The starting design is an 82-residue minibinder that lays two helices and an acidic N-terminal loop against a bacterial DUF4325 domain-containing protein.

Target sequence: MNKKPEIIINIYDYAGSFAENKDVARTIREKYLFPALKEGKHVILDYSKVDSTTQSFTHALISSAIKNFKEDFFNIVSFKSCTETVRDIIGIVTEYMQKHI

Starting design: MDDDDDDDEEFMIEVFEFLIEQLDEAVKKNDKKKFRKTSRRLAYFIETNPPFVEYLLKNNPKFAKLAIKFIKLLIKWYKERQ

Structure prediction before any mutation:
């Protein structure tokens, strides 16, 4: 239970301090997030140094995984080091997706 | 699975509608905690891309109607607590 393989994805390394570029979000999703989840790994989305993001970036990054894994998504993906703004944007998208799946 | 519908206009309208529905529920149930949380999220929703919000207000009647509903809910909330 506690010793499942984990992957840390540093959002800043790809998207910078304002994570808004949807093509970057799709790249993270396809190259790192989905492969790790399909292997049964847990993923930490680390928002260190990210000051803000957009609903569009967040939707592109995580909405497909939420649709695929449903409620289990929140057991296998974690968000770390989020500012208040980033946390609220992620909250908007995740709560929207939970109500509309 | 590889398909994500990234139509920013449709997504923005749907998220805005969702937040307005949450705000409406908070007003109806006099839920202060939910009202404050949802109002903060509406502020952040607008602040992430103000030119796009302005565009939608000018060009999308559904979005404009939701914005009016937002204002009406704020007025109702404050009137009922004065």
């Amino acid at each position: 239970m506690n010793k499942k393989p984990e992957i840390i994805i540093n959002i800043y390394d790809y998207a910078g301090s304002f994570a808004e570029n949807k093509d970057v979000a799709r790249t993270i999703r396809e190259k790192y997030l989905f492969p790790a989840l399909k292997e049964g790994k847990h993923v930490i989305l680390d928002y260190s140094k990210v000051d803000s993001t957009t609903q569009s970036f967040t939707h592109a990054l995580i909405s497909s995984a939420i649709k695929n894994f449903k409620e289990d998504f929140f057991n296998i993906v974690s968000f770390k080091s989020c500012t208040e703004t980033v946390r609220d944007i992620i909250g908007i998208v995740t709560e929207y997706m939970q109500k509309h799946i | 699975m590889d398909d994500d519908d990234d139509d920013d206009e449709e997504f923005m309208i749907e998220v805005f509608e969702f937040l307005i529905e949450q705000l409406d529920e908070a007003v109806k149930k006099n839920d202060k905690k939910k009202f404050r949380k949802t109002s903060r999220r509406l502020a952040y929703f607008i602040e992430t891309n103000p030119p796009f919000v302005e565009y939608l207000l000018k060009n999308n009647p559904k979005f404009a109607k939701l914005a009016i509903k937002f204002i009406k809910l704020l007025i109702k909330w404050y009137k009922e607590r004065q």

On the binder's first helix, F11, E14, V15 and F18 gather around the target's Y96. On the second, R40 and R41 form salt bridges with the target's D88, and Y44 rests against it. Near the N-terminus, the binder's D4 pairs with the target's R26 and R29, and its D8 with K22.

All structures and binding changes here are computational predictions, not observations. Each mutant carries one or two replacements in the binder and is compared with the working design, the best so far.

## Mutant 1

How does binding shift, if at all, with F to L at position 18?

Result: It is predicted to shift downward. F18, on the first helix, lies against the target's E95, Y96 and K99. With leucine, the binder has no reliable placement, suggesting that the flat ring fits this patch better.

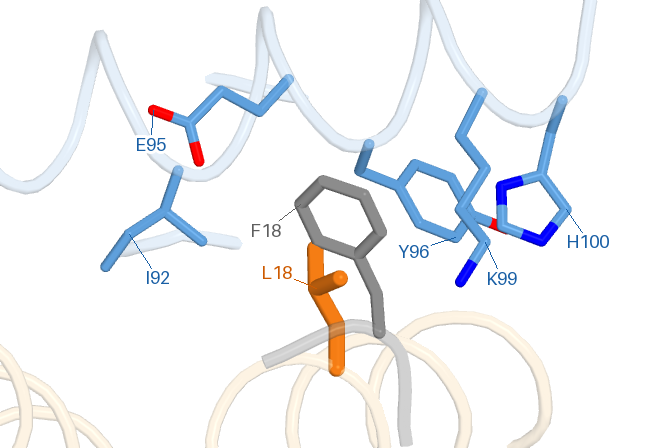
F to L at position 18 near the target's E95, Y96 and K99, with the old side chain gray, the new one orange and target residues blue. Throughout, dashed lines are the polar contacts of just the one model drawn; only those that persist from model to model count as bonds in the text.

## Mutant 2

Is binding preserved with E to Q at position 14 and L to F at position 19?

Result: No, predicted binding is reduced. E14 hydrogen-bonds to the target's Y96, while L19 only grazes I92. Losing the charge or adding bulk could be responsible, but the mutant's pose is uncertain and the effects cannot be separated.

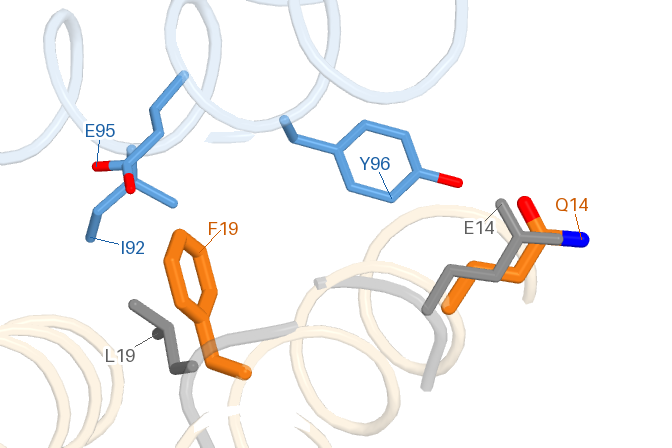
E to Q at position 14 and L to F at position 19, with the target's I92, E95 and Y96.

## Mutant 3

Does K to R at position 37 sacrifice binding strength?

Result: No, predicted strength is about the same. K37, on the second helix, just brushes the target's E95, and arginine finds no lasting partner, so little seems at stake. K37 stays.

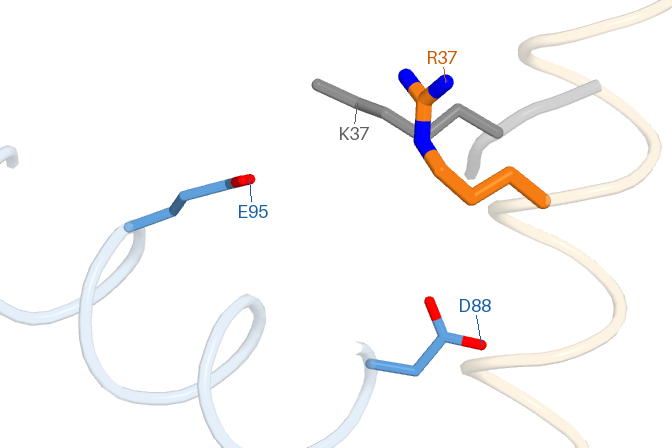
K to R at position 37, with the target's D88 and E95.

## Mutant 4

Is R to W at position 41 predicted to improve on the working design?

Result: Yes, it is an improvement. R41 forms salt bridges with the target's D88 and E95 and lies over G91 and I92. Tryptophan packs against all of these and hydrogen-bonds to D88, although the binder's T48 loses its hydrogen bond to the target's Q55.

Glycine has no side chain, so G91 plausibly leaves room for a broad ring, and covering this surface appears to outweigh the salt bridges. W41 is carried forward.

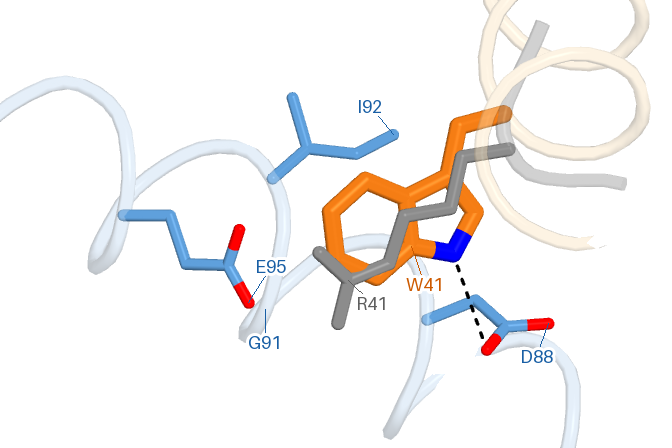
R to W at position 41, with the target's D88, G91, I92 and E95.

## Mutant 5

Which way does binding move with F to L at position 11 and F to I at position 18?

Result: The prediction moves sharply downward. F11 sits against the target's Q55, H59 and Y96, and F18 also meets Y96. With both rings gone, no dependable pose emerges. Lost packing is a likely cause, though this pair cannot apportion it.

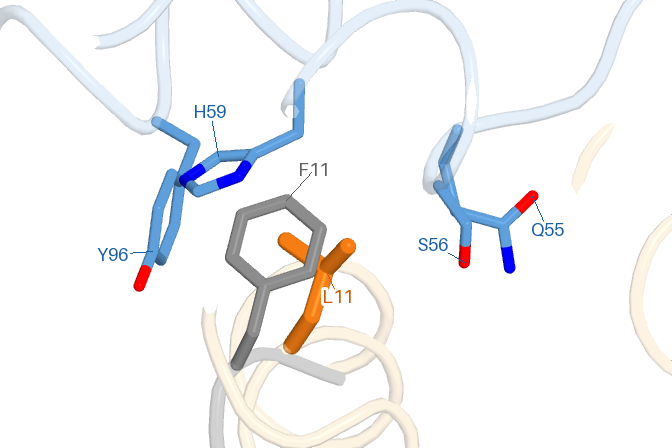
F to L at position 11, with the target's Q55, S56, H59 and Y96.

## Mutant 6

Does binding hold up with Y to W at position 44?

Result: No, it is predicted to weaken. In the working design, Y44 rests on the target's D88 and hydrogen-bonds to it. The mutant cannot be placed with confidence, but the larger ring may crowd this part of the second helix.

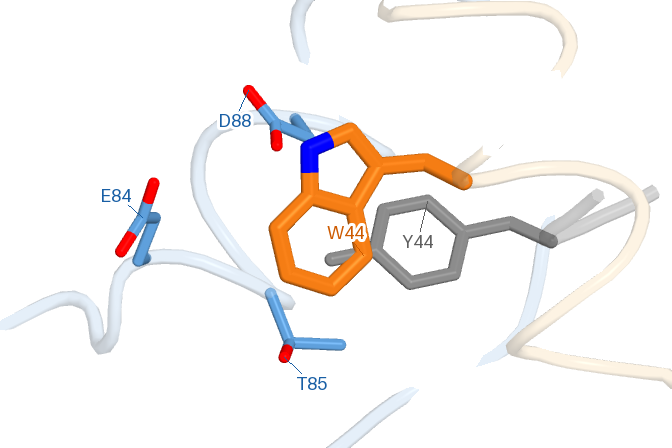
Y to W at position 44, with the target's E84, T85 and D88.

## Mutant 7

Does R to A at position 40 cost binding strength?

Result: Yes, the predicted cost is large. R40 forms a salt bridge with the target's D88, which short, neutral alanine cannot do, and the pose becomes doubtful. With position 41 now uncharged, this bridge may be especially valuable.

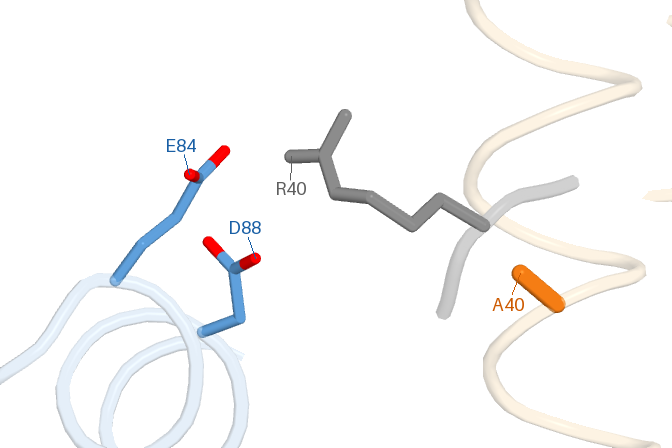
R to A at position 40, with the target's E84 and D88.

## Mutant 8

Is W to K at position 41 expected to beat the working design?

Result: No, it is a large step backward, with no trustworthy pose. Lysine restores a positive charge near the target's D88 and E95, but its slender chain probably cannot cover G91 and I92 as tryptophan does.

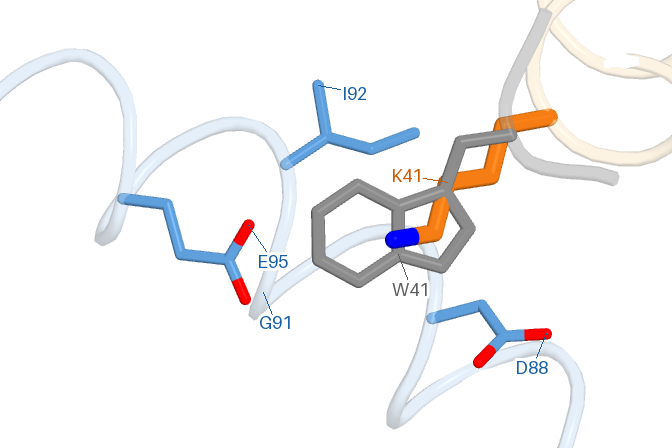
W to K at position 41, with the target's D88, G91, I92 and E95.

## Mutant 9

How does binding respond to F to I at position 18 alone?

Result: Predicted binding falls steeply, and the placement is unresolved. This replacement is therefore damaging even with F11 intact. Isoleucine is hydrophobic, but its branched shape seems a poor substitute for a ring against the target's E95, Y96 and K99.

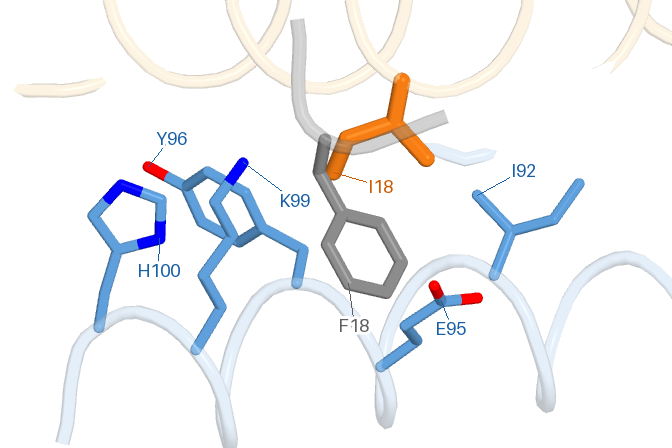
F to I at position 18, with the target's E95, Y96 and K99.

## Mutant 10

Is binding maintained with D to A at position 8 and F to M at position 18?

Result: No, it is predicted to decline. Alanine gives up D8's salt bridge to the target's K22, and flexible methionine replaces the ring beside Y96. Either could contribute, and no clear pose is available to distinguish them.

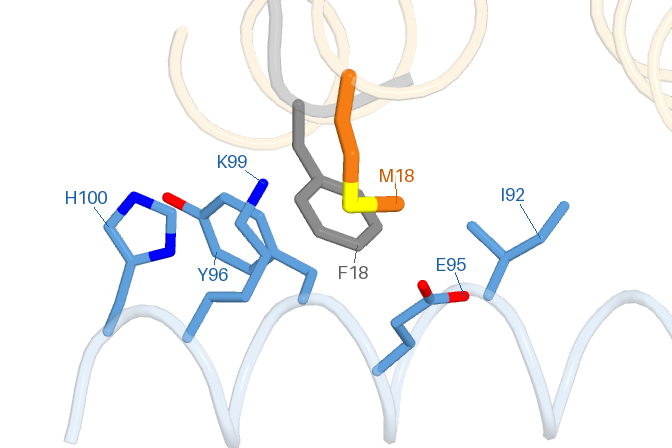
F to M at position 18, with the target's E95, Y96 and K99.

## Mutant 11

Do E to A at position 14 and R to E at position 40 sacrifice strength?

Result: Yes, a great deal of predicted strength is lost, along with any reliable pose. Alanine cannot make E14's hydrogen bond to the target's Y96, and glutamate puts a negative charge where R40 pairs with D88. Repulsion is plausible, but neither replacement is isolated.

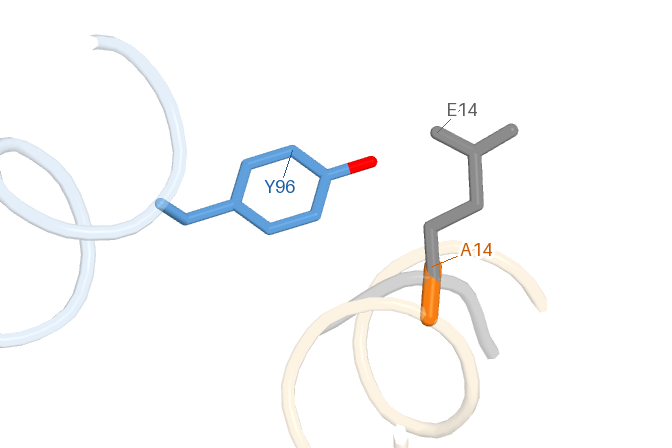
E to A at position 14, with the target's Y96.

## Mutant 12

Is D to S at position 4 predicted to be an advance?

Result: No, the designs are roughly equal. Here the loop residue D4 pairs with the target's R29 and touches A60. Serine keeps no steady contact and the pose shifts, suggesting that this salt bridge is dispensable. D4 stays.

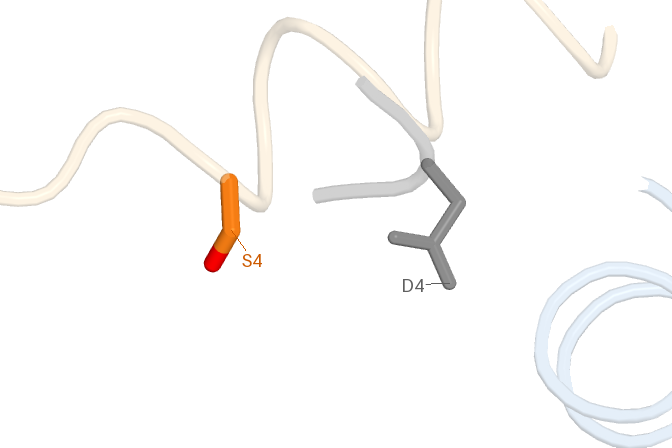
D to S at position 4, with the old binder laid onto the new pose and no target residue near enough to draw.

## Mutant 13

What happens to binding with F to H at position 18?

Result: It is predicted to drop sharply, leaving the pose uncertain. Histidine keeps a ring, but a smaller, more polar one. Aromatic character alone appears insufficient to reproduce F18's fit against the target's E95, Y96 and K99.

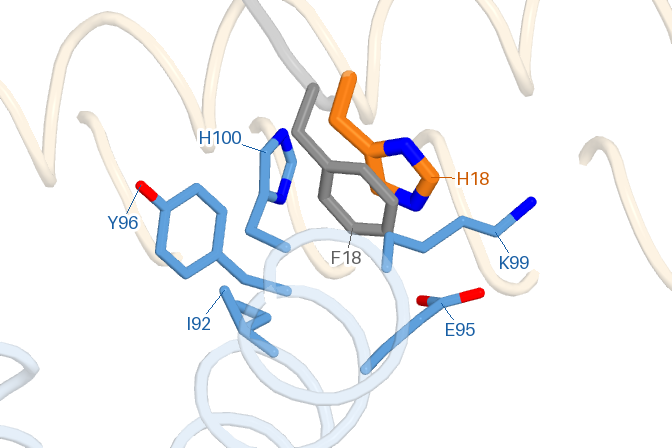
F to H at position 18, with the target's E95, Y96 and K99.

## Mutant 14

Is binding preserved with D to P at position 8 and F to Y at position 18?

Result: No, predicted binding is greatly reduced, and no convincing pose forms. Proline removes the salt bridge to the target's K22 and may disturb the first helix, while tyrosine adds a hydroxyl to the ring beside Y96. Their separate effects are unknown.

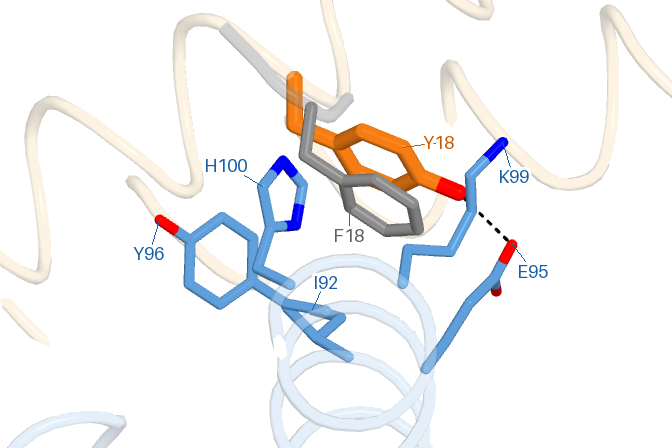
F to Y at position 18, with the target's E95, Y96 and K99.

## Mutant 15

Is strength given up with D to E at position 4 and V to T at position 15?

Result: Yes, the predicted loss is large, and the placement is unreliable. Glutamate lengthens the acid facing the target's R29. Threonine puts a hydroxyl where V15 packs against Y96. Since position 4 tolerates serine, the polar group at position 15 is the likelier cause, though it is not tested alone.

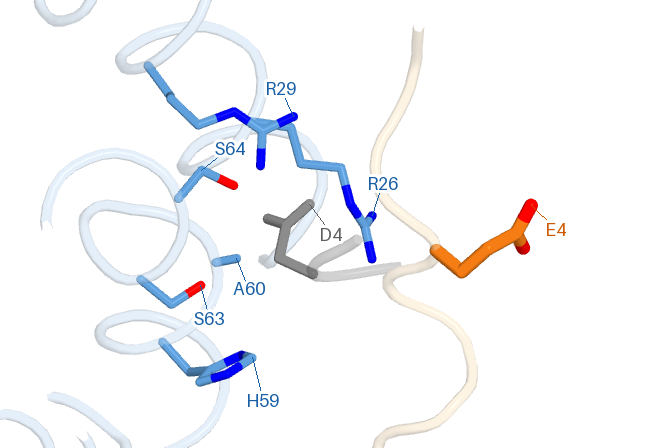
D to E at position 4, with the mutant laid onto the earlier pose near the target's R26, R29 and A60.

## Mutant 16

Is F to D at position 18 predicted to improve on the working design?

Result: No, it is a step backward, without a dependable pose. Aspartate removes the ring from the target's Y96 and brings a charge near E95 and K99. The contacts do not explain why it suffers less than isoleucine or histidine.

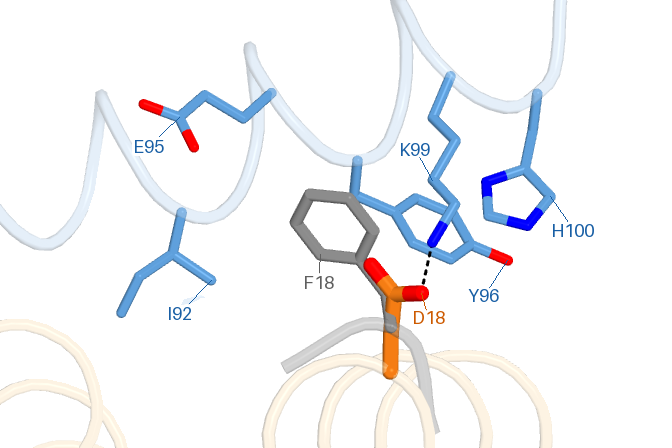
F to D at position 18, with the target's E95, Y96 and K99.

## Mutant 17

How does binding shift with Y to T at position 44?

Result: It is predicted to shift strongly upward. Like tyrosine, threonine packs and hydrogen-bonds with the target's D88, but it also touches T85 and I89. Elsewhere, the binder's T48 now meets I89, and its D6 pairs with the target's R26.

A compact side chain may let the second helix settle closer, which would also fit tryptophan's poor showing here. T44 is carried forward.

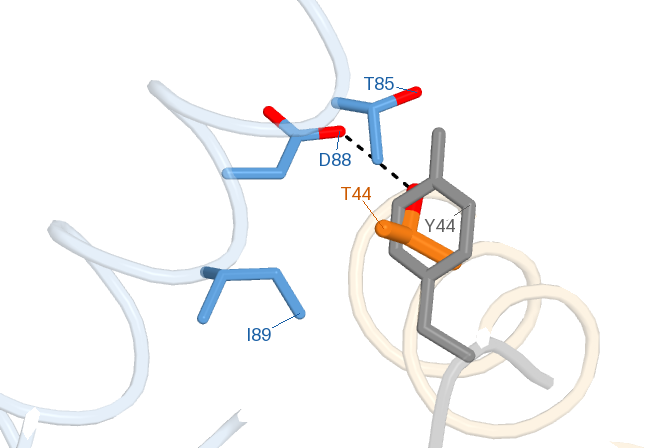
Y to T at position 44, with the target's T85, D88 and I89.

## Mutant 18

Does binding hold with R to K at position 36 and T to V at position 48?

Result: Yes, it is predicted to hold and improve. Position 36 has no steady target contact before or after. Valine, like threonine, rests on the target's I89, but offers a methyl in place of a hydroxyl. The binder's D2 also gains a salt bridge to the target's R29, and its M12 packs against Q55.

A better nonpolar match to I89 is a reasonable explanation, although neither replacement is tested alone. Both are carried forward.

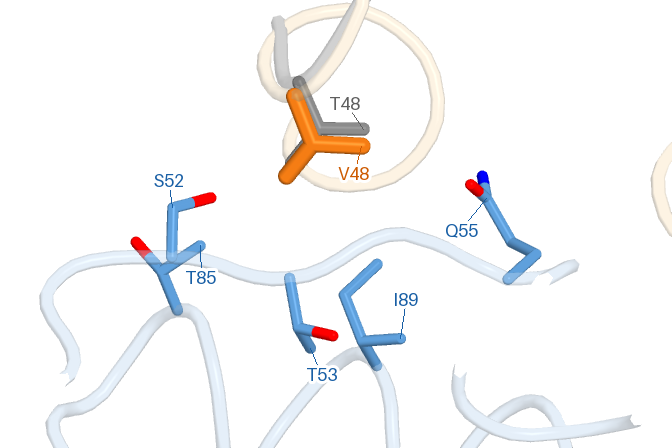
T to V at position 48, with the target's Q55, T85 and I89.

## Mutant 19

Does D to S at position 4 sacrifice strength in this working design?

Result: No, predicted strength is essentially preserved. D4 now lies against the target's R26, whereas serine only skims K22, and the binder's D2 loses its bridge to R29. These loop contacts again seem to matter little. D4 stays.

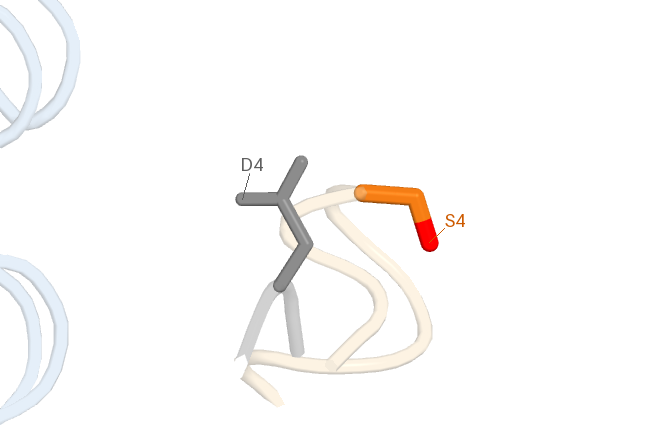
D to S at position 4, with the old binder laid onto the new pose and no target residue within drawing range.

## What the predictions favor

The best design is mutant 18, which carries K36, W41, T44 and V48. It is predicted to bind far better than the starting design, with a confidently modelled interface.

Final design: MDDDDDDDEEFMIEVFEFLIEQLDEAVKKNDKKKFKKTSRWLATFIEVNPPFVEYLLKNNPKFAKLAIKFIKLLIKWYKERQ

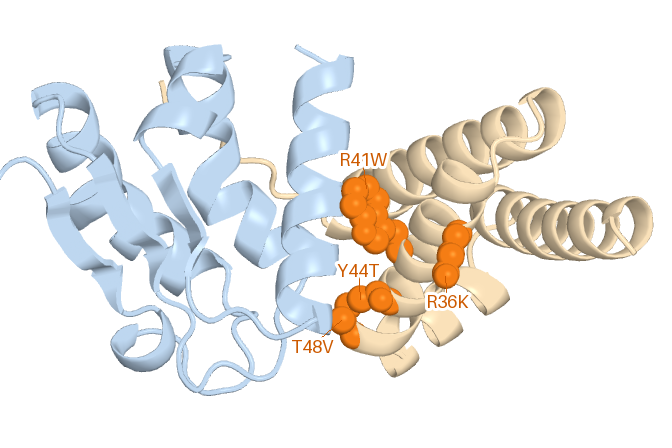
The final complex, with the target pale blue, the binder pale orange and side chains that differ from the start as orange spheres.

Around the target's Y96, the predictions favor phenylalanine at binder position 18, where every alternative tried alone does worse. F11, E14 and V15 complete that patch and seem worth keeping, although they are only changed in paired replacements.

Along the target's T85 to E95, they favor arginine at binder position 40 to pair with D88, a broad tryptophan at 41 over G91 and I92, and a compact threonine at 44 that hydrogen-bonds to D88 and reaches I89. Nonpolar valine at 48 also appears to suit I89, on less direct evidence.

The binder's acidic N-terminus complements the target's K22, R26, R29 and K67, though position 4 tolerates serine. The predictions argue against giving up the ring at position 18, removing the positive charge at 40, putting lysine at 41 or placing a bulky aromatic at 44.